Engineer: The target is a DUF402 domain-containing protein from Paenibacillus: MKTFTVISRLGEFQGYGTSEVVFFDRYDELSQKVIRHYILMHEGVKIMHEPFGWTNEWYVDLVDIKMNNDGEIKLTDLYIDIVVEGKGPTYRLIDLEEYADAVSQGLIDIKDMNKHLAQVQMFLENYLHRGKVFPPKQIEELCKVNIGGEDNCR

The starting design is a 93-residue minibinder: RRRRRRLFFSLEDLQGEGEGRRRSRRKARRFYAKITPEQFAALRRNLEAKERMAENTGDGEQRADLEAFVEVRRAVIDEAEKLAEEARREAAQ

Folding the sequences together gives this model.
């Protein structure tokens, strides 16, 4: 398992995994639990499970991902979120209006809009539509990896 | 504080301060809207237990660390509950 430096608006984190899937752990003061964030490098998403066990929802953020030669992964938020209920297939695609505002403000280059729309559609097709079970299998394998945190699998 | 991992939503995220923080606050508000007053009360009971631990700690540096932790956690709970109430109020419109 390789190590990475994950850089986001949330800060810098030590990541672990492969060039395909990277995870990092973040302590949540409110829930008093370690929350694992999973980055699907090819899909351009960051996924986490709600930490309280109250709603049983998965939060999927669309992100732009850039990796340099030093193992740094830079995540840029694309404003679009998908909230998955339980194991799916029920989900909500939300905040499209925030994405539209970001394009209008020049925070997102309008030339990239077709890529971002394809990114959303492909994620939905590959992981949620047609009876697919959430979370993805590679996430299930990684939630069992112990780096000194609490059990994050469910 | 320097030894603690960053919060799921930082206090700055919950308060909506700084560039880009408005979106973080909107996300937090959506999440916390599903948390009931009884669940917030449970979080506050846990906080009160930590306050008592700090009061019973004799080492001044250790006590100061615990007190600082309690203050940050109280602020996070206060802001999260405020966001939850705002979201519930708006949904009732």
């Amino acid at each position: 398992m390789k190590t990475f430096t994950v850089i986001s608006r949330l800060g810098e984190f030590q990541g672990y995994g492969t060039s395909e899937v990277v995870f990092f752990d973040r302590y949540d003061e409110l829930s008093q639990k370690v929350i694992r964030h999973y980055i699907l490098m090819h899909e351009g998403v960051k996924i986490m499970h709600e930490p309280f066990g109250w709603t049983n929802e998965w939060y999927v953020d669309l992100v732009d991902i850039k990796m340099n030669n030093d193992g740094e992964i830079k995540l840029t938020d694309l404003y679009i979120d998908i909230v998955v209920e339980g194991k799916g297939p029920t989900y909500r695609l939300i905040d499209l209006e925030e994405y539209a505002d970001a394009v209008s403000q020049g925070l997102i280059d309008i030339k990239d809009m077709n890529k971002h729309l394809a990114q959303v559609q492909m994620f939905l097709e590959n992981y949620l539509h047609r009876g697919k079970v959430f979370p993805p299998k590679q996430i299930e394998e990684l939630c069992k990896v112990n780096i000194g945190g609490e059990d994050n699998c469910r | 504080r320097r030894r603690r991992r960053r919060l799921f939503f930082s206090l700055e995220d919950l308060q909506g301060e700084g560039e880009g923080r408005r979106r973080s606050r909107r996300k937090a508000r959506r999440f916390y809207a599903k948390i009931t007053p009884e669940q917030f009360a449970a979080l506050r009971r846990n906080l009160e237990a930590k306050e008592r631990m700090a009061e019973n700690t004799g080492d001044g540096e250790q006590r100061a660390d615990l007190e600082a932790f309690v203050e940050v956690r109280r602020a996070v709970i206060d802001e999260a509950e405020k966001l939850a109430e705002e979201a519930r109020r708006e949904a009732a419109q």

What is the site like?

Analyst: Target strands present charged residues such as R26, K46 and D81, while loops carry L30, F52, W54 and Y79. All structures and effects here are computed predictions, not measurements. The starting design has no reliable pose.

Engineer: Does binding survive R5->E + R23->Y + K27->Q intact?

Analyst: No, it is predicted to weaken, so the baseline stays. Neither version docks convincingly, leaving no contacts to explain why.

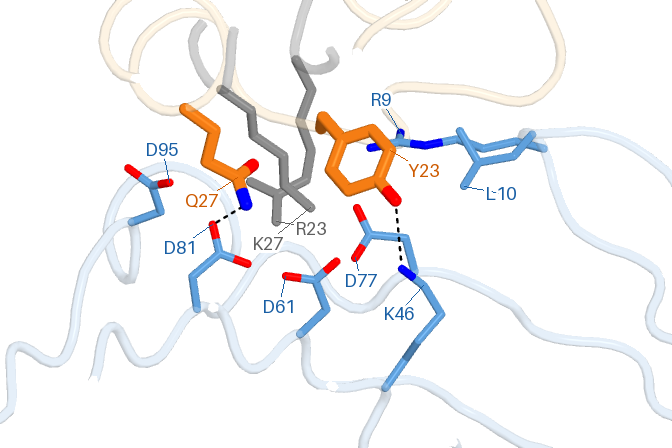
R23->Y + K27->Q near target D77, D81 and D95, with old side chains gray, new ones orange and target residues blue. The close-ups each come from a single predicted structure, whose polar contacts are dashed; a bond that most other predictions lack is treated as absent in the text.

Engineer: Is the R5->H + Y32->D candidate a stronger binder?

Analyst: No, it is modelled as weaker, again without a dependable pose.

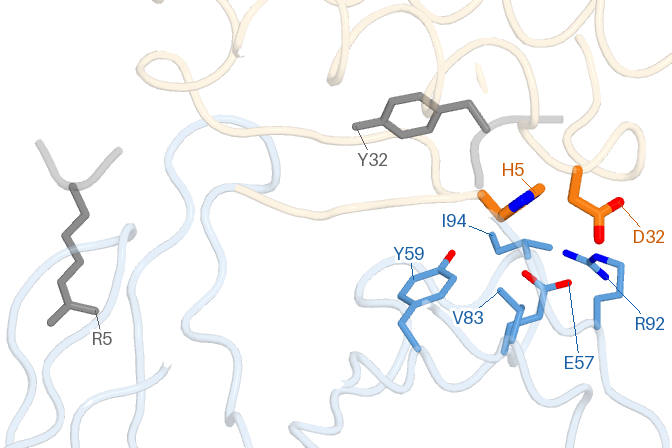
R5->H + Y32->D with target E57, Y59 and R92.

Engineer: Does F8->L + L43->K + R73->K weaken the interaction?

Analyst: Yes, in the prediction. Its placement is also uncertain, and the starting design remains the baseline.

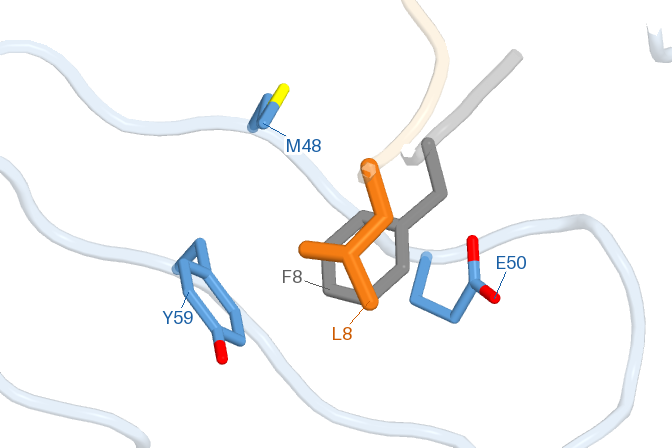
F8->L with target M48, E50 and Y59.

Engineer: Suppose K50->Q + T57->A were introduced into the third helix. What would happen?

Analyst: Binding would likely improve, and this becomes the baseline. A credible pose appears, though Q50 only grazes target Q32 and A57 makes no lasting contact, which hardly explains the gain.

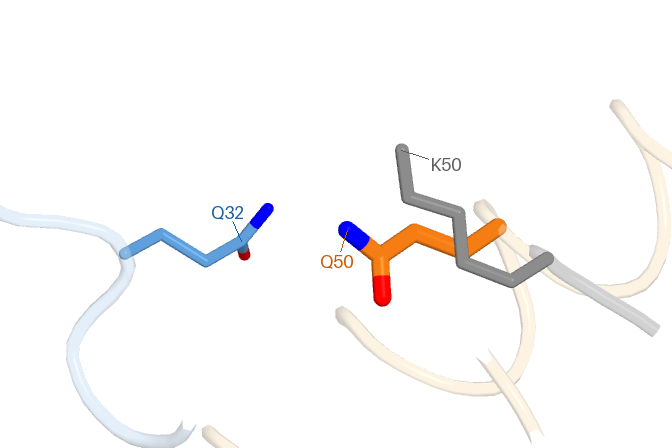
K50->Q with target Q32.

Engineer: Binder E19 has no regular partner, Q39 rests on target W54, and R73 hydrogen-bonds to target Q32 and the E29 and L30 backbone. Does binding survive E19->S + Q39->L + R73->K?

Analyst: It is predicted to weaken, and the pose becomes unreliable. Lysine may not reproduce arginine's spread of hydrogen bonds, but that replacement isn't isolated.

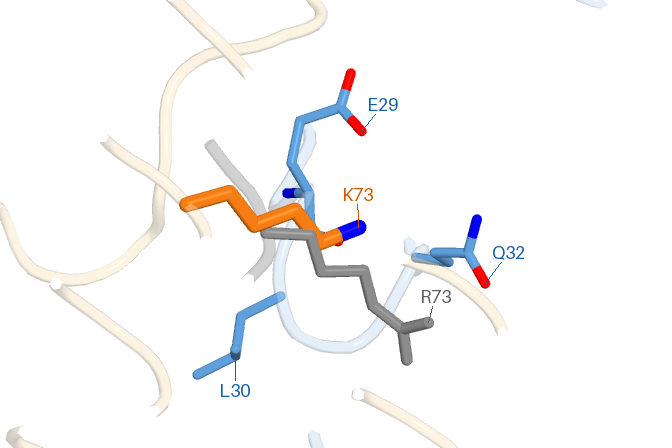
R73->K with target E29, L30 and Q32.

Engineer: Binder R5 forms a salt bridge with target E29, L7 contacts R26 and E29, and F31 lies against E50, F52 and Y59. Is R5->T + L7->G + F31->M stronger?

Analyst: Yes, it is predicted stronger and becomes the baseline. T5 leans on target R26, M31 keeps Y59, and G7 adds a backbone hydrogen bond to Y27. Glycine's flexibility may help the loop fit that strand.

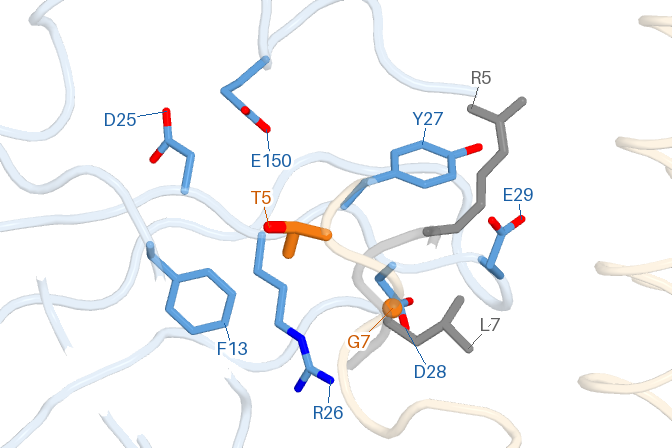
L7->G + R5->T with target R26, Y27 and E29.

Engineer: Binder R6 and F8 make backbone hydrogen bonds with target R26, F8 also lies against D28, I35 and M48, and G20 brushes R9. Does R6->F + F8->D + G20->N weaken the interaction?

Analyst: No, the modelled interaction tightens greatly, giving a new baseline. The pose shifts: F6 covers target L30, and D8 forms salt bridges with R9 and K46, despite the nearby acid D61. N20 has no stable partner. Matching both hydrophobic and basic patches plausibly helps.

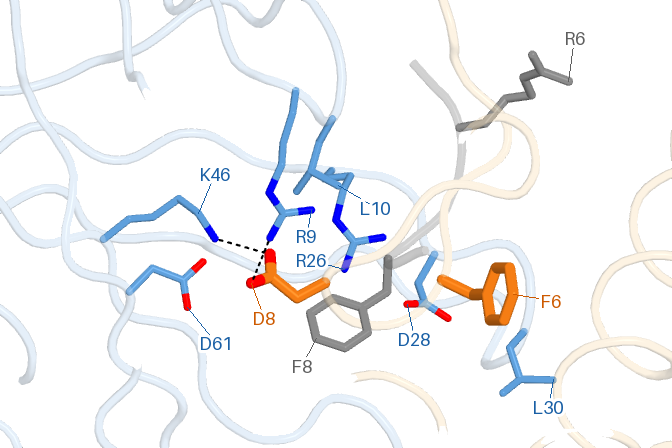
F8->D + R6->F with target R9, L30, K46 and D61.

Engineer: Binder D13 scarcely reaches target R9, and R22 pairs with E98. What would D13->E + R22->E do?

Analyst: Binding would likely improve, and both carry forward. E13 forms a salt bridge with target R9, presumably through its longer reach, while E22 gives up the E98 pairing.

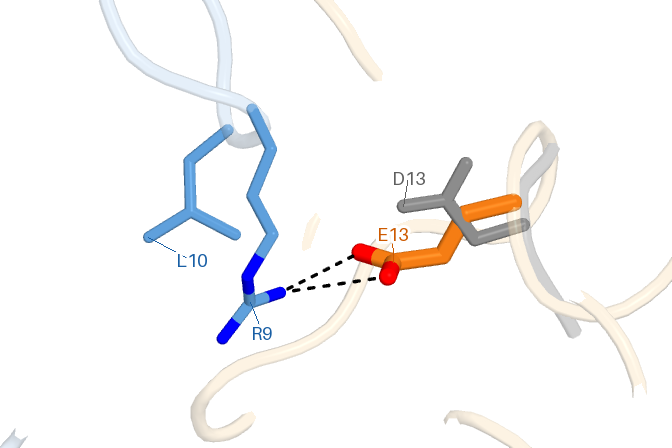
D13->E with target R9 and L10.

Engineer: Binder R3 lies on target L10 and G11, F9 skims R9 and L10, and N46 skims Q32. Does binding survive R3->S + F9->L + N46->F?

Analyst: No, predicted binding falls sharply. The pose moves, S3 loses its contacts, and L9 and F46 make only glancing ones. Serine may be too short to hold the loop against the target.

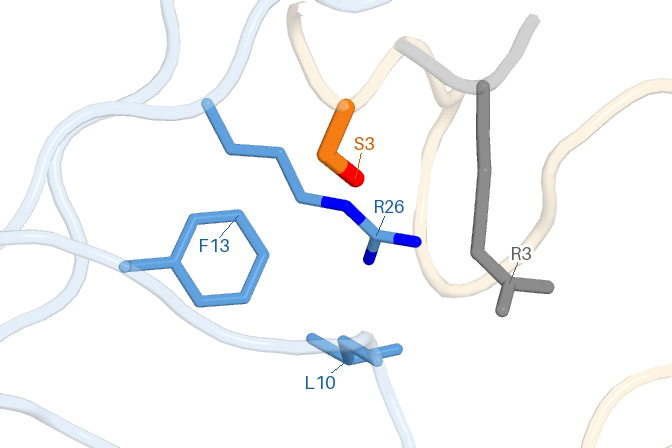
R3->S with target L10, F13 and R26.

Engineer: Binder R26 pairs with target E98, K34 bonds to E57 and Y59, and I77 rests on L30. Is R26->H + K34->Y + I77->Y stronger?

Analyst: No, it is predicted to be much weaker, with no trustworthy pose. Losing salt bridges and crowding target L30 are both plausible causes.

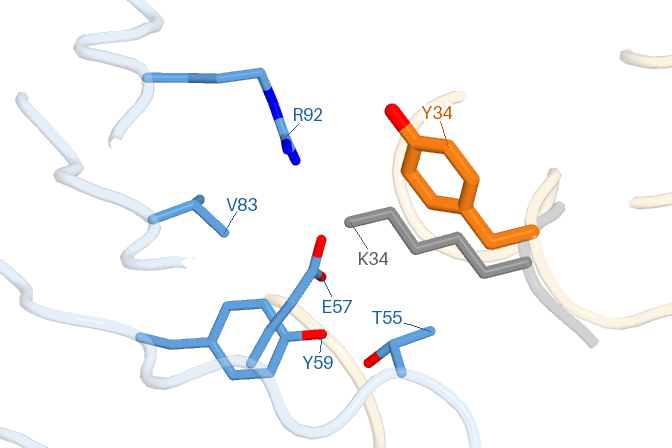
K34->Y with target T55, E57 and Y59.

Engineer: Binder S24 has no lasting contact, and F69 just reaches target Y27. Does S24->Y + F69->A weaken the interaction?

Analyst: Yes, the computed interaction weakens. Y24 settles against target R9 and Y79 and hydrogen-bonds to D77, while A69 stays clear. Elsewhere, binder R2 loses its salt bridge to target E29, but the cause is uncertain.

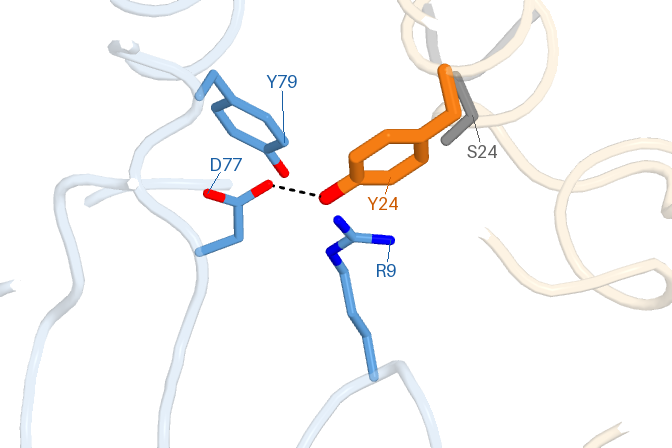
S24->Y with target R9, D77 and Y79.

Engineer: Binder R23 lies on target Y79 and pairs with E98, while R73 bonds to Q32 and the L30 backbone. Suppose we introduce R23->L + R73->E?

Analyst: Binding would probably weaken severely. In a shifted pose, L23 keeps only target Y79, and E73 bonds to Y27 and Q32 but sits against E29. Removing positive charge beside target acids may be the cost.

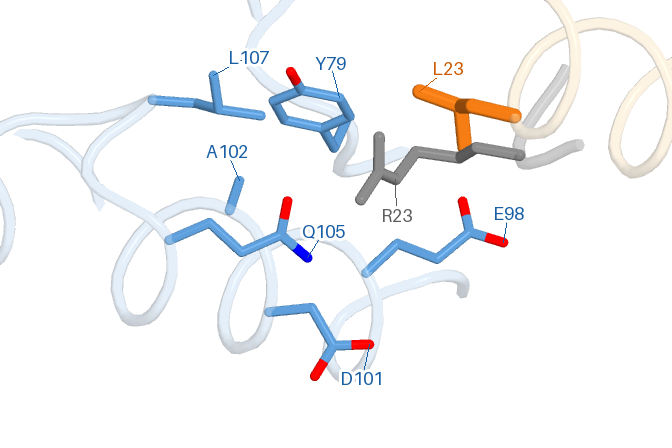
R23->L with target Y79, E98 and Q105.

Engineer: Binder Q50 now hydrogen-bonds to target Q32, and V76 contacts E29 and L30. Does binding survive Q50->N + V76->A?

Analyst: No, a large loss is predicted. N50 hardly reaches target Q32, and A76 keeps only L30. The shorter side chains seem unable to span the gap.

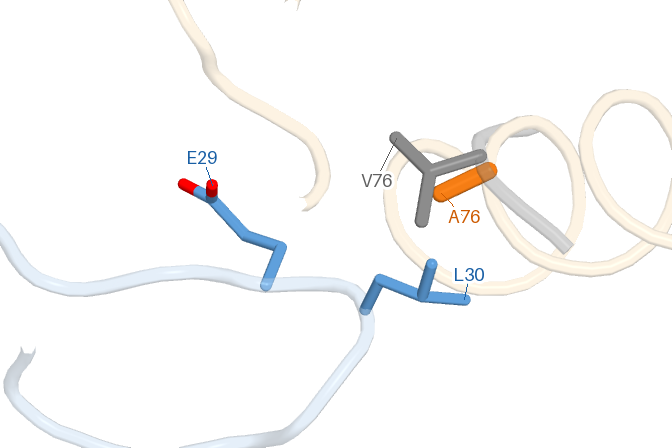
V76->A with target E29 and L30.

Engineer: The baseline still has R3 on target L10 and G11, and E13 paired with R9. Is R3->L + E13->A stronger?

Analyst: No, it is expected to bind about as well, and the baseline stays. L3 keeps both contacts, suggesting that bulk matters more than charge there. A13 loses the salt bridge, which may therefore be dispensable.

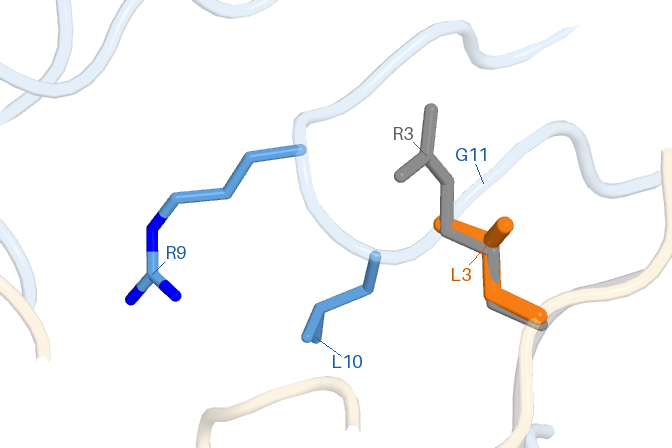
R3->L with target R9, L10 and G11.

Engineer: Binder I35 nestles against target F52 and W54, and N46 grazes Q32. Does I35->Y + N46->Y weaken the interaction?

Analyst: Yes, heavily in the model, and no convincing pose remains. Tyrosine may be too bulky at either position. Both candidates with an aromatic at 46 fare much worse, though neither isolates it.

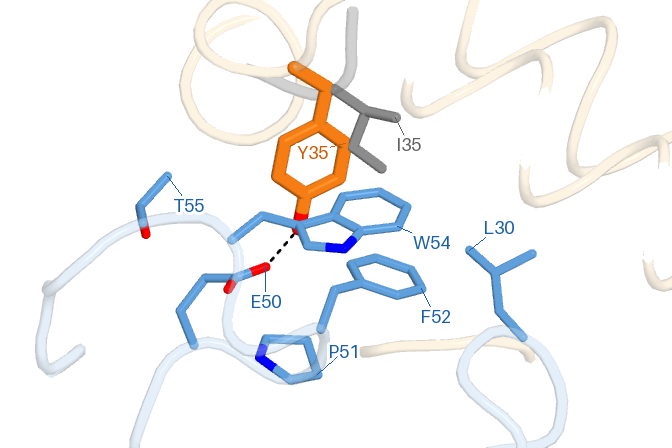
I35->Y with target F52, W54 and T55.

Engineer: Binder R1 brushes target E12, S24 has no partner, and F69 grazes Y27. What would R1->Q + S24->Y + F69->A do?

Analyst: Binding would likely improve, and all three carry forward. Y24 again meets target R9, D77 and Y79, while Q1 and A69 hold no contact. Only R1->Q separates this from the earlier Y24 candidate, so it tips the result in this background, though its contacts don't show why.

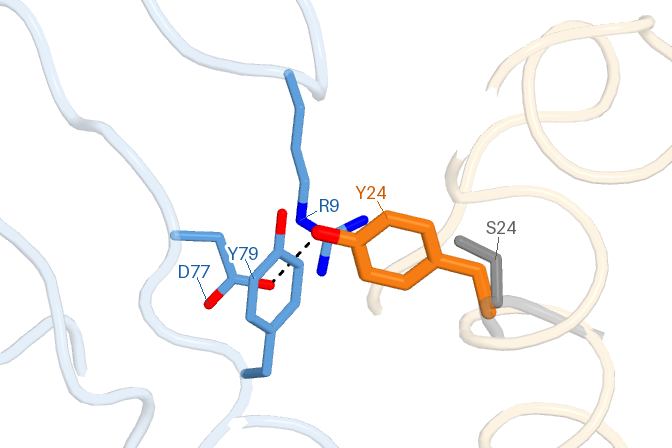
S24->Y beside target R9, D77 and Y79.

Engineer: Which design is best overall?

Analyst: That last candidate, with a confidently modelled interface and far better predicted binding than the start: QRRRTFGDFSLEELQGEGENRERYRRKARRMYAKITPEQFAALRRNLEAQERMAENAGDGEQRADLEAAVEVRRAVIDEAEKLAEEARREAAQ

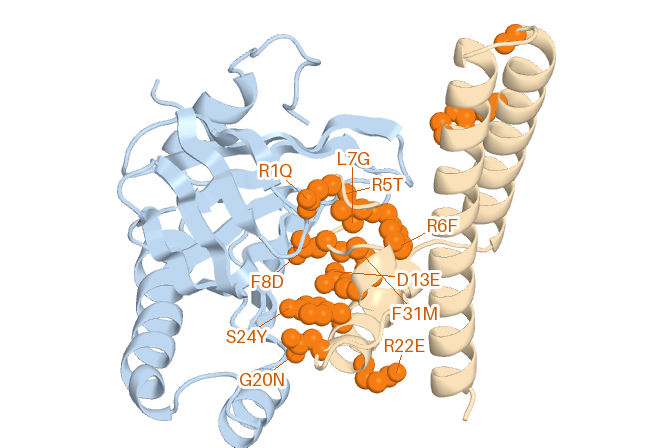
The whole final complex, with the target pale blue, the binder pale orange and side chains changed from the start as orange spheres.

Engineer: What does this target want from a binder?

Analyst: The predictions favor an N-terminal loop with a sizeable side chain at 3 over target L10, T5 and G7 along the R26 strand, and an acid at 8 for R9 and K46. They favor positive charge at binder 23, 26, 27, 30 and 34, facing target E98, D81, D95 and E57.

Binder F6, Y32, L43, V76 and I77 surround target L30, while M31 and I35 cover target F52 and W54. Binder Y24 meets target Y79, and Q50 and R73 hydrogen-bond to target Q32.

They disfavor shortening 50 and 76 together, replacing R73, stripping the second helix of its target-facing positive charges, and placing aromatics at 35, 46 or 77. Those warnings come from combined replacements, so each position's share remains uncertain.